# Editing a nanobody against ribosomal protein L22

The target is bacterial 50S ribosomal protein L22: MKTKNFKFKNIKTTPDKLRLSVNLVRNKNLTNAYDILSLIKNHSSNLLSINLKASENSVKDWQVDNDNIFIQEIAVDEGLKMKRSLPRSRGRMAPFKRRMSRLTVKLATNKTGDK

The starting nanobody, numbered sequentially rather than by an antibody scheme, is: QVQLQESGGGLVQAGGSLRLSCAASGRTFILIIMGWFRQAPGKEREFVAAIRLITGRTYDADSVKGRFAISRDNAKNTVYLQMNSLKPEDTAVYYCAAGSIDGDGIGEESYDYWGQGTQVTVSS

Folding the sequences together gives this model.
Amino acid sequence: MKTKNFKFKNIKTTPDKLRLSVNLVRNKNLTNAYDILSLIKNHSSNLLSINLKASENSVKDWQVDNDNIFIQEIAVDEGLKMKRSLPRSRGRMAPFKRRMSRLTVKLATNKTGDK
Amino acid sequence: QVQLQESGGGLVQAGGSLRLSCAASGRTFILIIMGWFRQAPGKEREFVAAIRLITGRTYDADSVKGRFAISRDNAKNTVYLQMNSLKPEDTAVYYCAAGSIDGDGIGEESYDYWGQGTQVTVSS
Repeated sequence: MKTKNFKFKNIKTTPDKLRLSVNLVRNKNLTNAYDILSLIKNHSSNLLSINLKASENSVKDWQVDNDNIFIQEIAVDEGLKMKRSLPRSRGRMAPFKRRMSRLTVKLATNKTGDK
Repeated sequence: QVQLQESGGGLVQAGGSLRLSCAASGRTFILIIMGWFRQAPGKEREFVAAIRLITGRTYDADSVKGRFAISRDNAKNTVYLQMNSLKPEDTAVYYCAAGSIDGDGIGEESYDYWGQGTQVTVSS
């Protein structure tokens, strides 16, 4: 069994929104995962698909079809909070925090090359 | 949530042709792959062919390559298995199967909906 871990930072969606997509692809092969995410068609699923593609490209040297690569572990953590000031037209400022996410992915395969 | 109904099975002479159909109903928008498995008496169920509903990519087992062809309708609710050059060893119960967003694992385990099966018998 081959495995590789990936960490992605600064994902511009909230952890709760990203977790909805993450839960749909946990323990799926990559081909199924891409199909599922394309069916959902939202911002968080698109961001997740982009990060999964980056993970796939990093394991191209396994020479294993995506049907035989599965998402063994996938998890979302709270990332850096970005602050933004609201307009002060009412004479009062309220801090506005923009939540970001971190993503951990572990890809695995039981195949060994094209033989 | 999703029901699969096979049709088109029957008795056919060796060298003949048969076309199986599988109609999906219910919450079909969650489906990502549909395909066919078969089980002959005393044997384990084996993969035959599948089609990815979003991309149209097809898969077929080596034992049927060049003889069977899977396709789908424009609405992506029905898949077909065109079986040509049938042999007695193709005799089996043929099951339609579908994988959805709820399916887990890889290979056969990713198919979470199954039909009741249709008998195909190829006589010598």

All structures and binding effects described here are predicted by computation, not measured in a laboratory.

## R52N, R57K and Y59G

These edits alter CDR2, where Arg52 forms salt bridges with target Asp35 and Asp67, Arg57 pairs with target Asp65 and Asp67, and Tyr59 hydrogen-bonds to that same Asp67. Following the edits, the binder is predicted to bind far less tightly than the baseline, here the starting design. No reliable binding geometry emerges, plausibly because the acidic patch loses several partners at once.

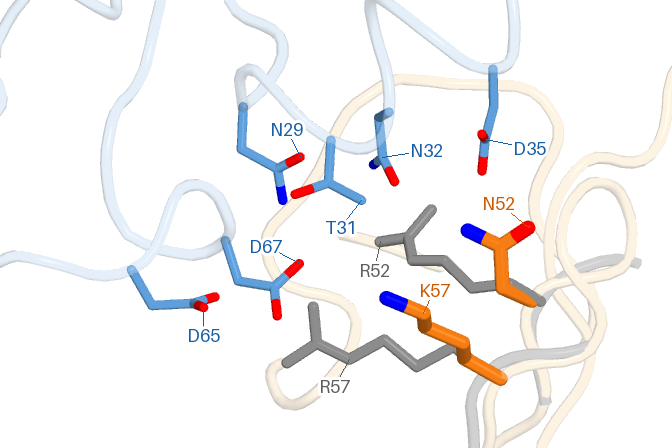
R52N and R57K are overlaid on the baseline pose (old side chains gray, new orange) beside target Asn29, Thr31, Asn32, Asp35, Asp65 and Asp67 (blue). Only one of the repeated predictions is pictured each time, with dashes for its possible hydrogen bonds; the description keeps to bonds found in a majority of the models.

## T55I, I101P and G103Y

Binder Thr55 grazes target Asp35. In CDR3, the Ile101 and Gly103 backbones hydrogen-bond to target Lys28, and Ile101 rests against target Ile36. The predicted effect on affinity is strongly detrimental. The variant's placement is uncertain, but introducing proline and replacing glycine both restrict the backbone and could distort the loop.

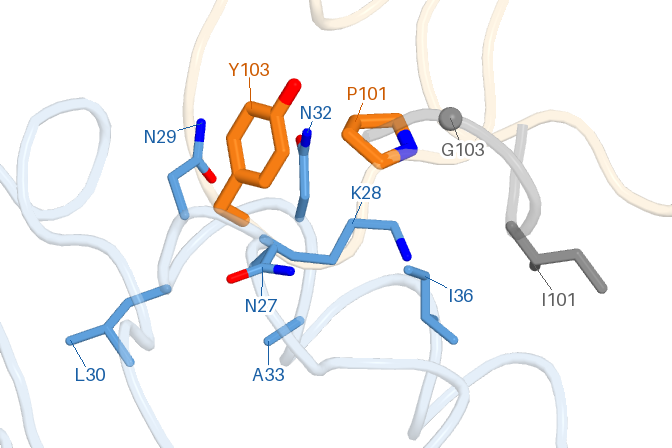
I101P and G103Y are overlaid on the baseline pose near target Asn27, Lys28, Asn29, Asn32 and Ile36.

## F29L

Phe29, in CDR1, makes only marginal contact with target Leu39. F29L merits attention because it severely impairs predicted binding. The complex cannot be modelled reliably, and so faint a contact does not explain the loss. The aromatic ring may instead support the shape of CDR1.

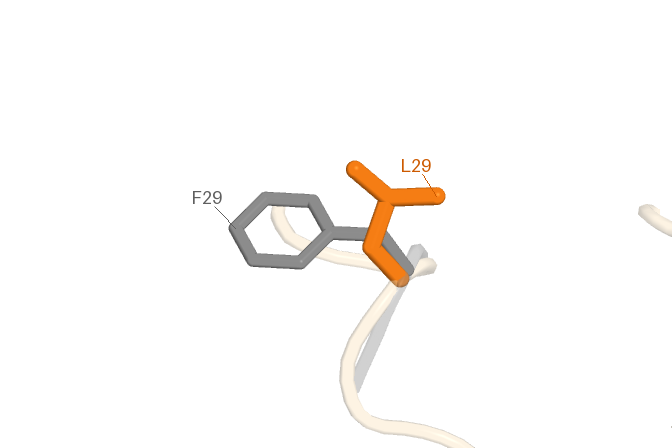
F29L is overlaid on the baseline pose, with no target residue close enough to draw.

## I54Y, R57K and I101D

Binder Ile54 lies against target Asp35 and Leu39, while Arg57 pairs with target Asp65 and Asp67, and Ile101 meets target Lys28 and Ile36. The binder bearing these edits is expected to engage the target far less tightly than the baseline does. Its contacts are unresolved. A charge beside hydrophobic target Ile36 could be costly, although either other edit may contribute.

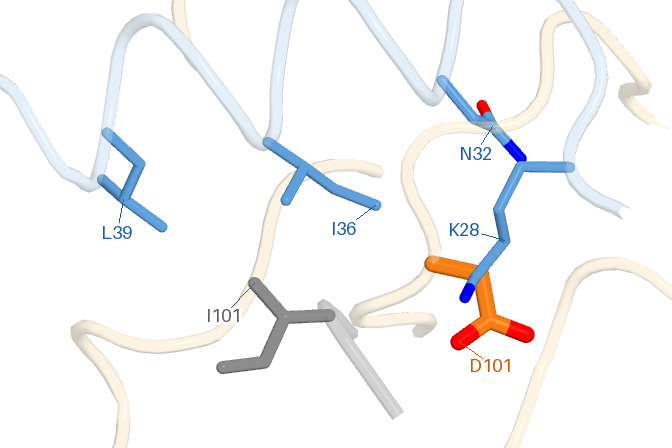
I101D is overlaid on the baseline pose near target Lys28, Asn32, Ile36 and Leu39.

## I30T, I54Y and S110L

Binder Ile30 and Ser110 brush target Leu39 and Asn32, respectively, and Ile54 sits on the target helix at Asp35 and Leu39. The prediction for this combination is a large impairment, with no dependable bound structure. Tyrosine may be too bulky at position 54, which would also fit the preceding variant, but neither isolates it.

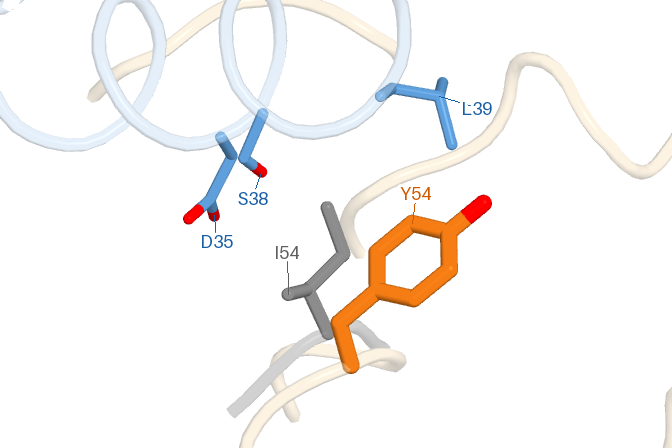
I54Y is overlaid on the baseline pose near target Asp35, Ser38 and Leu39.

## L31K, R52K and I106V

Binder Leu31 skims target Leu39, and Ile106 leans on target Asn29. Besides its salt bridges, Arg52 touches target Thr31 and hydrogen-bonds to target Asn32. If these edits are made, the baseline is predicted to remain much the better binder. The variant has no clear placement. Lysine keeps the charge at position 52 but probably cannot reach as many partners as arginine's branched guanidinium group, though the other edits may share responsibility.

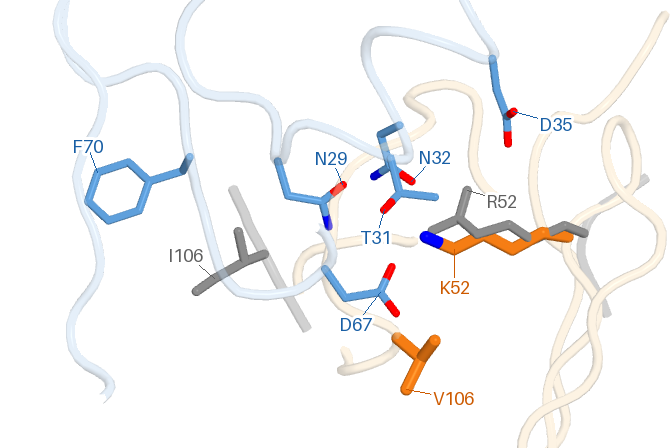
R52K and I106V are overlaid on the baseline pose near target Asn29, Thr31, Asn32, Asp35, Asp67 and Phe70.

## R57Y

Binder Arg57 bridges target Asp65 and Asp67. Following R57Y alone, the binder is expected to bind far less tightly, and its orientation becomes uncertain. Neutral tyrosine cannot form salt bridges, which suggests that this acidic target loop needs a positively charged partner.

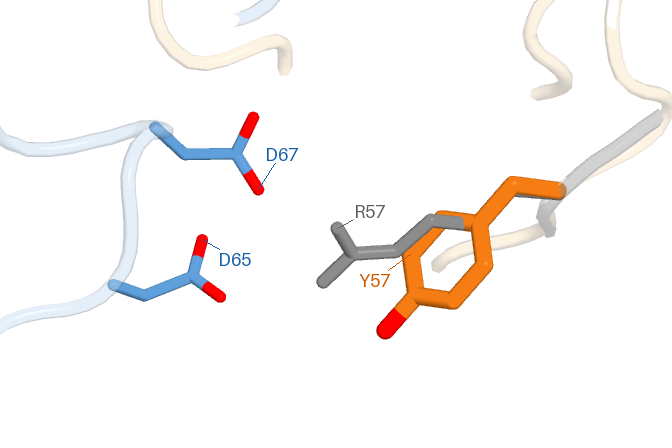
R57Y is overlaid on the baseline pose near target Asp65 and Asp67.

## L31S

Leu31, in CDR1, only just reaches target Leu39. The computed effect of L31S on affinity is strongly detrimental. No trustworthy complex results, and the original contact offers little explanation. Since the variant with lysine here also fares poorly, the loop may need a hydrophobic residue at this position.

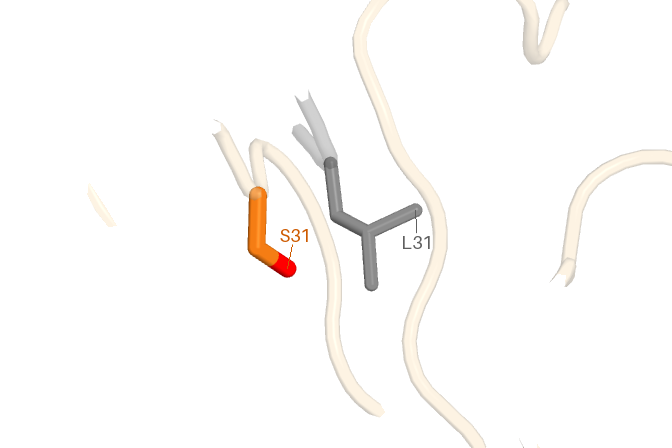
L31S is shown with no target residue close enough to draw.

## G105S

Gly105, in CDR3, shares a backbone-to-backbone hydrogen bond with target Asn27. G105S is notable because it greatly weakens predicted binding. New contacts cannot be assigned, but glycine may permit a turn or a close approach that even a small side chain obstructs.

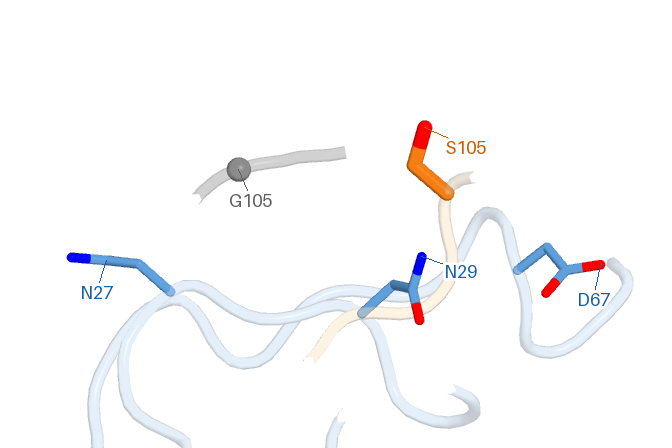
G105S is overlaid on the baseline pose near target Asn27, Asn29 and Asp67.

## D102N

Asp102, in CDR3, has no persistent contact with the target. The binder bearing D102N is predicted to engage the target more tightly than the baseline does, and it becomes the new baseline.

Asn102 itself only grazes target Lys28, but its neighbours gain contacts. The Gly103 backbone hydrogen-bonds to target Asn32, while Asp104 settles against target Lys28 and hydrogen-bonds to the backbone of target Asn29. Binder Ile32 meanwhile loses its packing with target Asn32 and Ile36. Removing a charge while preserving size may reduce repulsion within the acidic CDR3, letting the loop seat better.

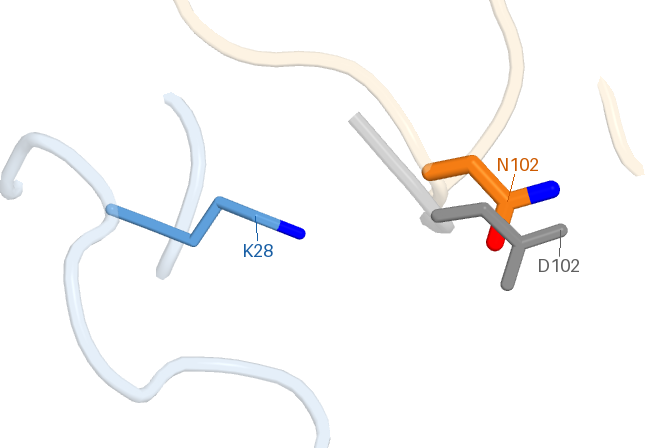
D102N is shown beside target Lys28.

## F29Y, R52L and G103A

In the new baseline, Phe29 brushes target Leu39, Arg52 engages target Thr31, Asn32, Asp35 and Asp67, and the Gly103 backbone bonds to target Asn32. A large impairment is predicted for these edits, with no well-defined complex. Leucine can reproduce none of arginine's polar interactions, a likely cause that cannot be separated from the other changes.

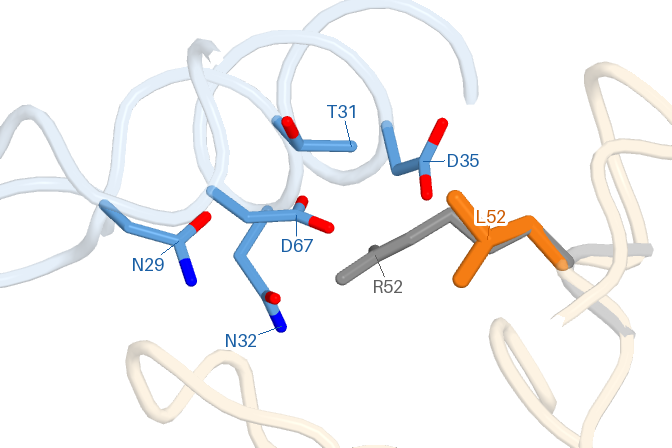
R52L is overlaid on the baseline pose near target Asn29, Thr31, Asn32, Asp35 and Asp67.

## G103P, D104S and G105A

The backbones of binder Gly103 and Gly105 now both bond to target Asn32, and Asp104 between them contacts target Lys28, Asn29 and Asn32. If these edits go ahead, the baseline is expected to be by far the stronger binder. The variant cannot be placed with confidence. Replacing both glycines probably disrupts the turn, and proline also lacks a backbone hydrogen to donate.

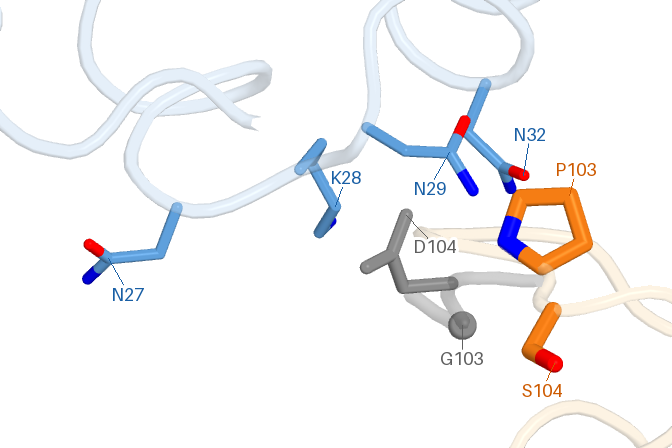
G103P and D104S are overlaid on the baseline pose near target Asn27, Lys28, Asn29 and Asn32.

## R52N, R57T and I101L

Binder Arg52 and Arg57 together pair with target Asp35, Asp65 and Asp67, while Ile101 contacts target Lys28 and Ile36. Following these edits, predicted binding is far weaker, and the interface is unresolved. Losing both positive charges seems a likelier cause than the conservative I101L, though this variant does not distinguish them.

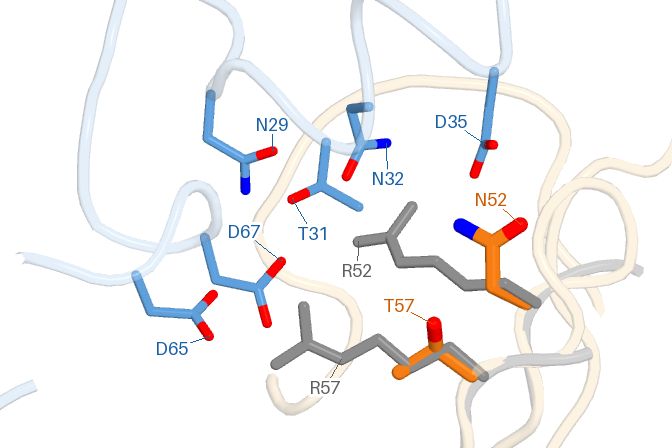
R52N and R57T are overlaid on the baseline pose near target Asn29, Thr31, Asn32, Asp35, Asp65 and Asp67.

## G99N

Gly99, early in CDR3, makes no lasting target contact. The predicted effect of G99N on affinity is detrimental. Asn99 lightly touches target Asn32, and binder Ile32 regains its packing there. However, hydrogen bonds disappear between the Ile101 backbone and target Lys28, and between binder Asp104 and the target Asn29 backbone. The added side chain appears to shift CDR3, at a cost the extra packing does not repay.

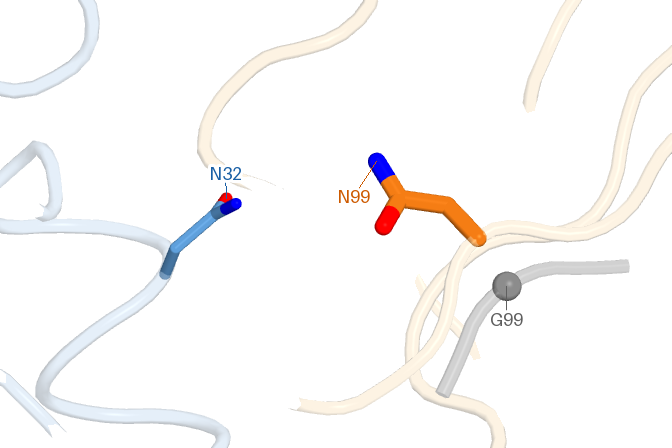
G99N is shown beside target Asn32.

## I30L, S100T and D104N

Binder Ile30 skims target Leu39, and Ser100 has no stable target partner. Binder Asp104 lies against target Lys28, Asn29 and Asn32, bonding to the Asn29 backbone. This combination deserves attention because it improves predicted binding, and all three edits join D102N in the baseline.

Leu30 remains peripheral, and Thr100 still lacks a steady contact. Asn104 hydrogen-bonds to the backbones of both target Asn27 and Asn29 while resting on target Lys28, to which the binder's Asn102 and Gly103 backbones gain hydrogen bonds. Unlike aspartate, an asparagine side chain can donate as well as accept hydrogen bonds, which suits exposed backbone. That may underlie the gain, but no edit is tested alone.

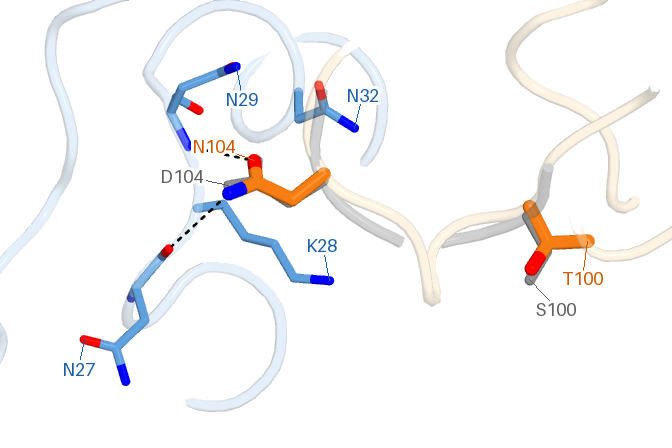
D104N and S100T are shown with target Asn27, Lys28, Asn29 and Asn32.

## Y59F

Tyr59, in CDR2, both lies against target Asp67 and hydrogen-bonds to it. The binder bearing Y59F is predicted to engage the target far less tightly than the baseline does. Phe59 keeps the packing but loses the hydrogen bond. Binder Ile32 also loses contact with target Asp35, as does binder Ile54 with target Ser38. The hydroxyl therefore seems to help position the wider interface.

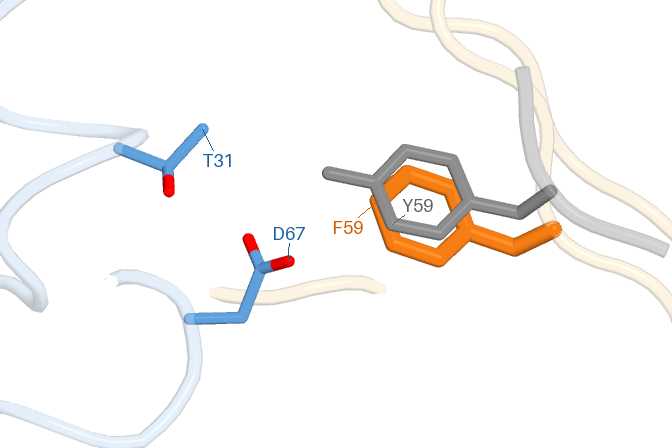
Y59F is shown with target Thr31 and Asp67.

## The resulting design and what the target favors

The best design carries I30L, S100T, D102N and D104N. It has a confidently modelled interface and is predicted to bind far better than the starting nanobody.

Its sequence is: QVQLQESGGGLVQAGGSLRLSCAASGRTFLLIIMGWFRQAPGKEREFVAAIRLITGRTYDADSVKGRFAISRDNAKNTVYLQMNSLKPEDTAVYYCAAGTINGNGIGEESYDYWGQGTQVTVSS

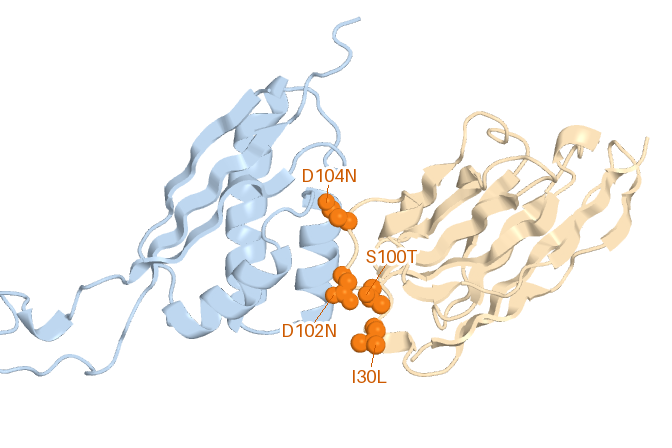
The whole final complex is shown with the target pale blue, the binder pale orange and side chains that differ from the start as orange spheres.

The predictions favor a binder that meets the target's acidic Asp35, Asp65 and Asp67 with arginines at positions 52 and 57 and a hydroxyl-bearing tyrosine at 59. Along the target helix, binder Ile32, Ile54 and Ile101 supply aliphatic packing against Asp35, Ile36 and Ser38, although their individual importance is untested.

Against the target's Asn27–Asn29 loop and nearby Asn32, the predictions favor a CDR3 that bonds largely through its backbone, with neutral asparagines at 102 and 104 and glycines retained at 99, 103 and 105. They argue against adding side chains at those glycines, putting proline in this loop, or removing the CDR2 charges or the Tyr59 hydroxyl. They also favor keeping binder Phe29 and Leu31, where single edits sharply weaken predicted binding even though both residues scarcely reach the target.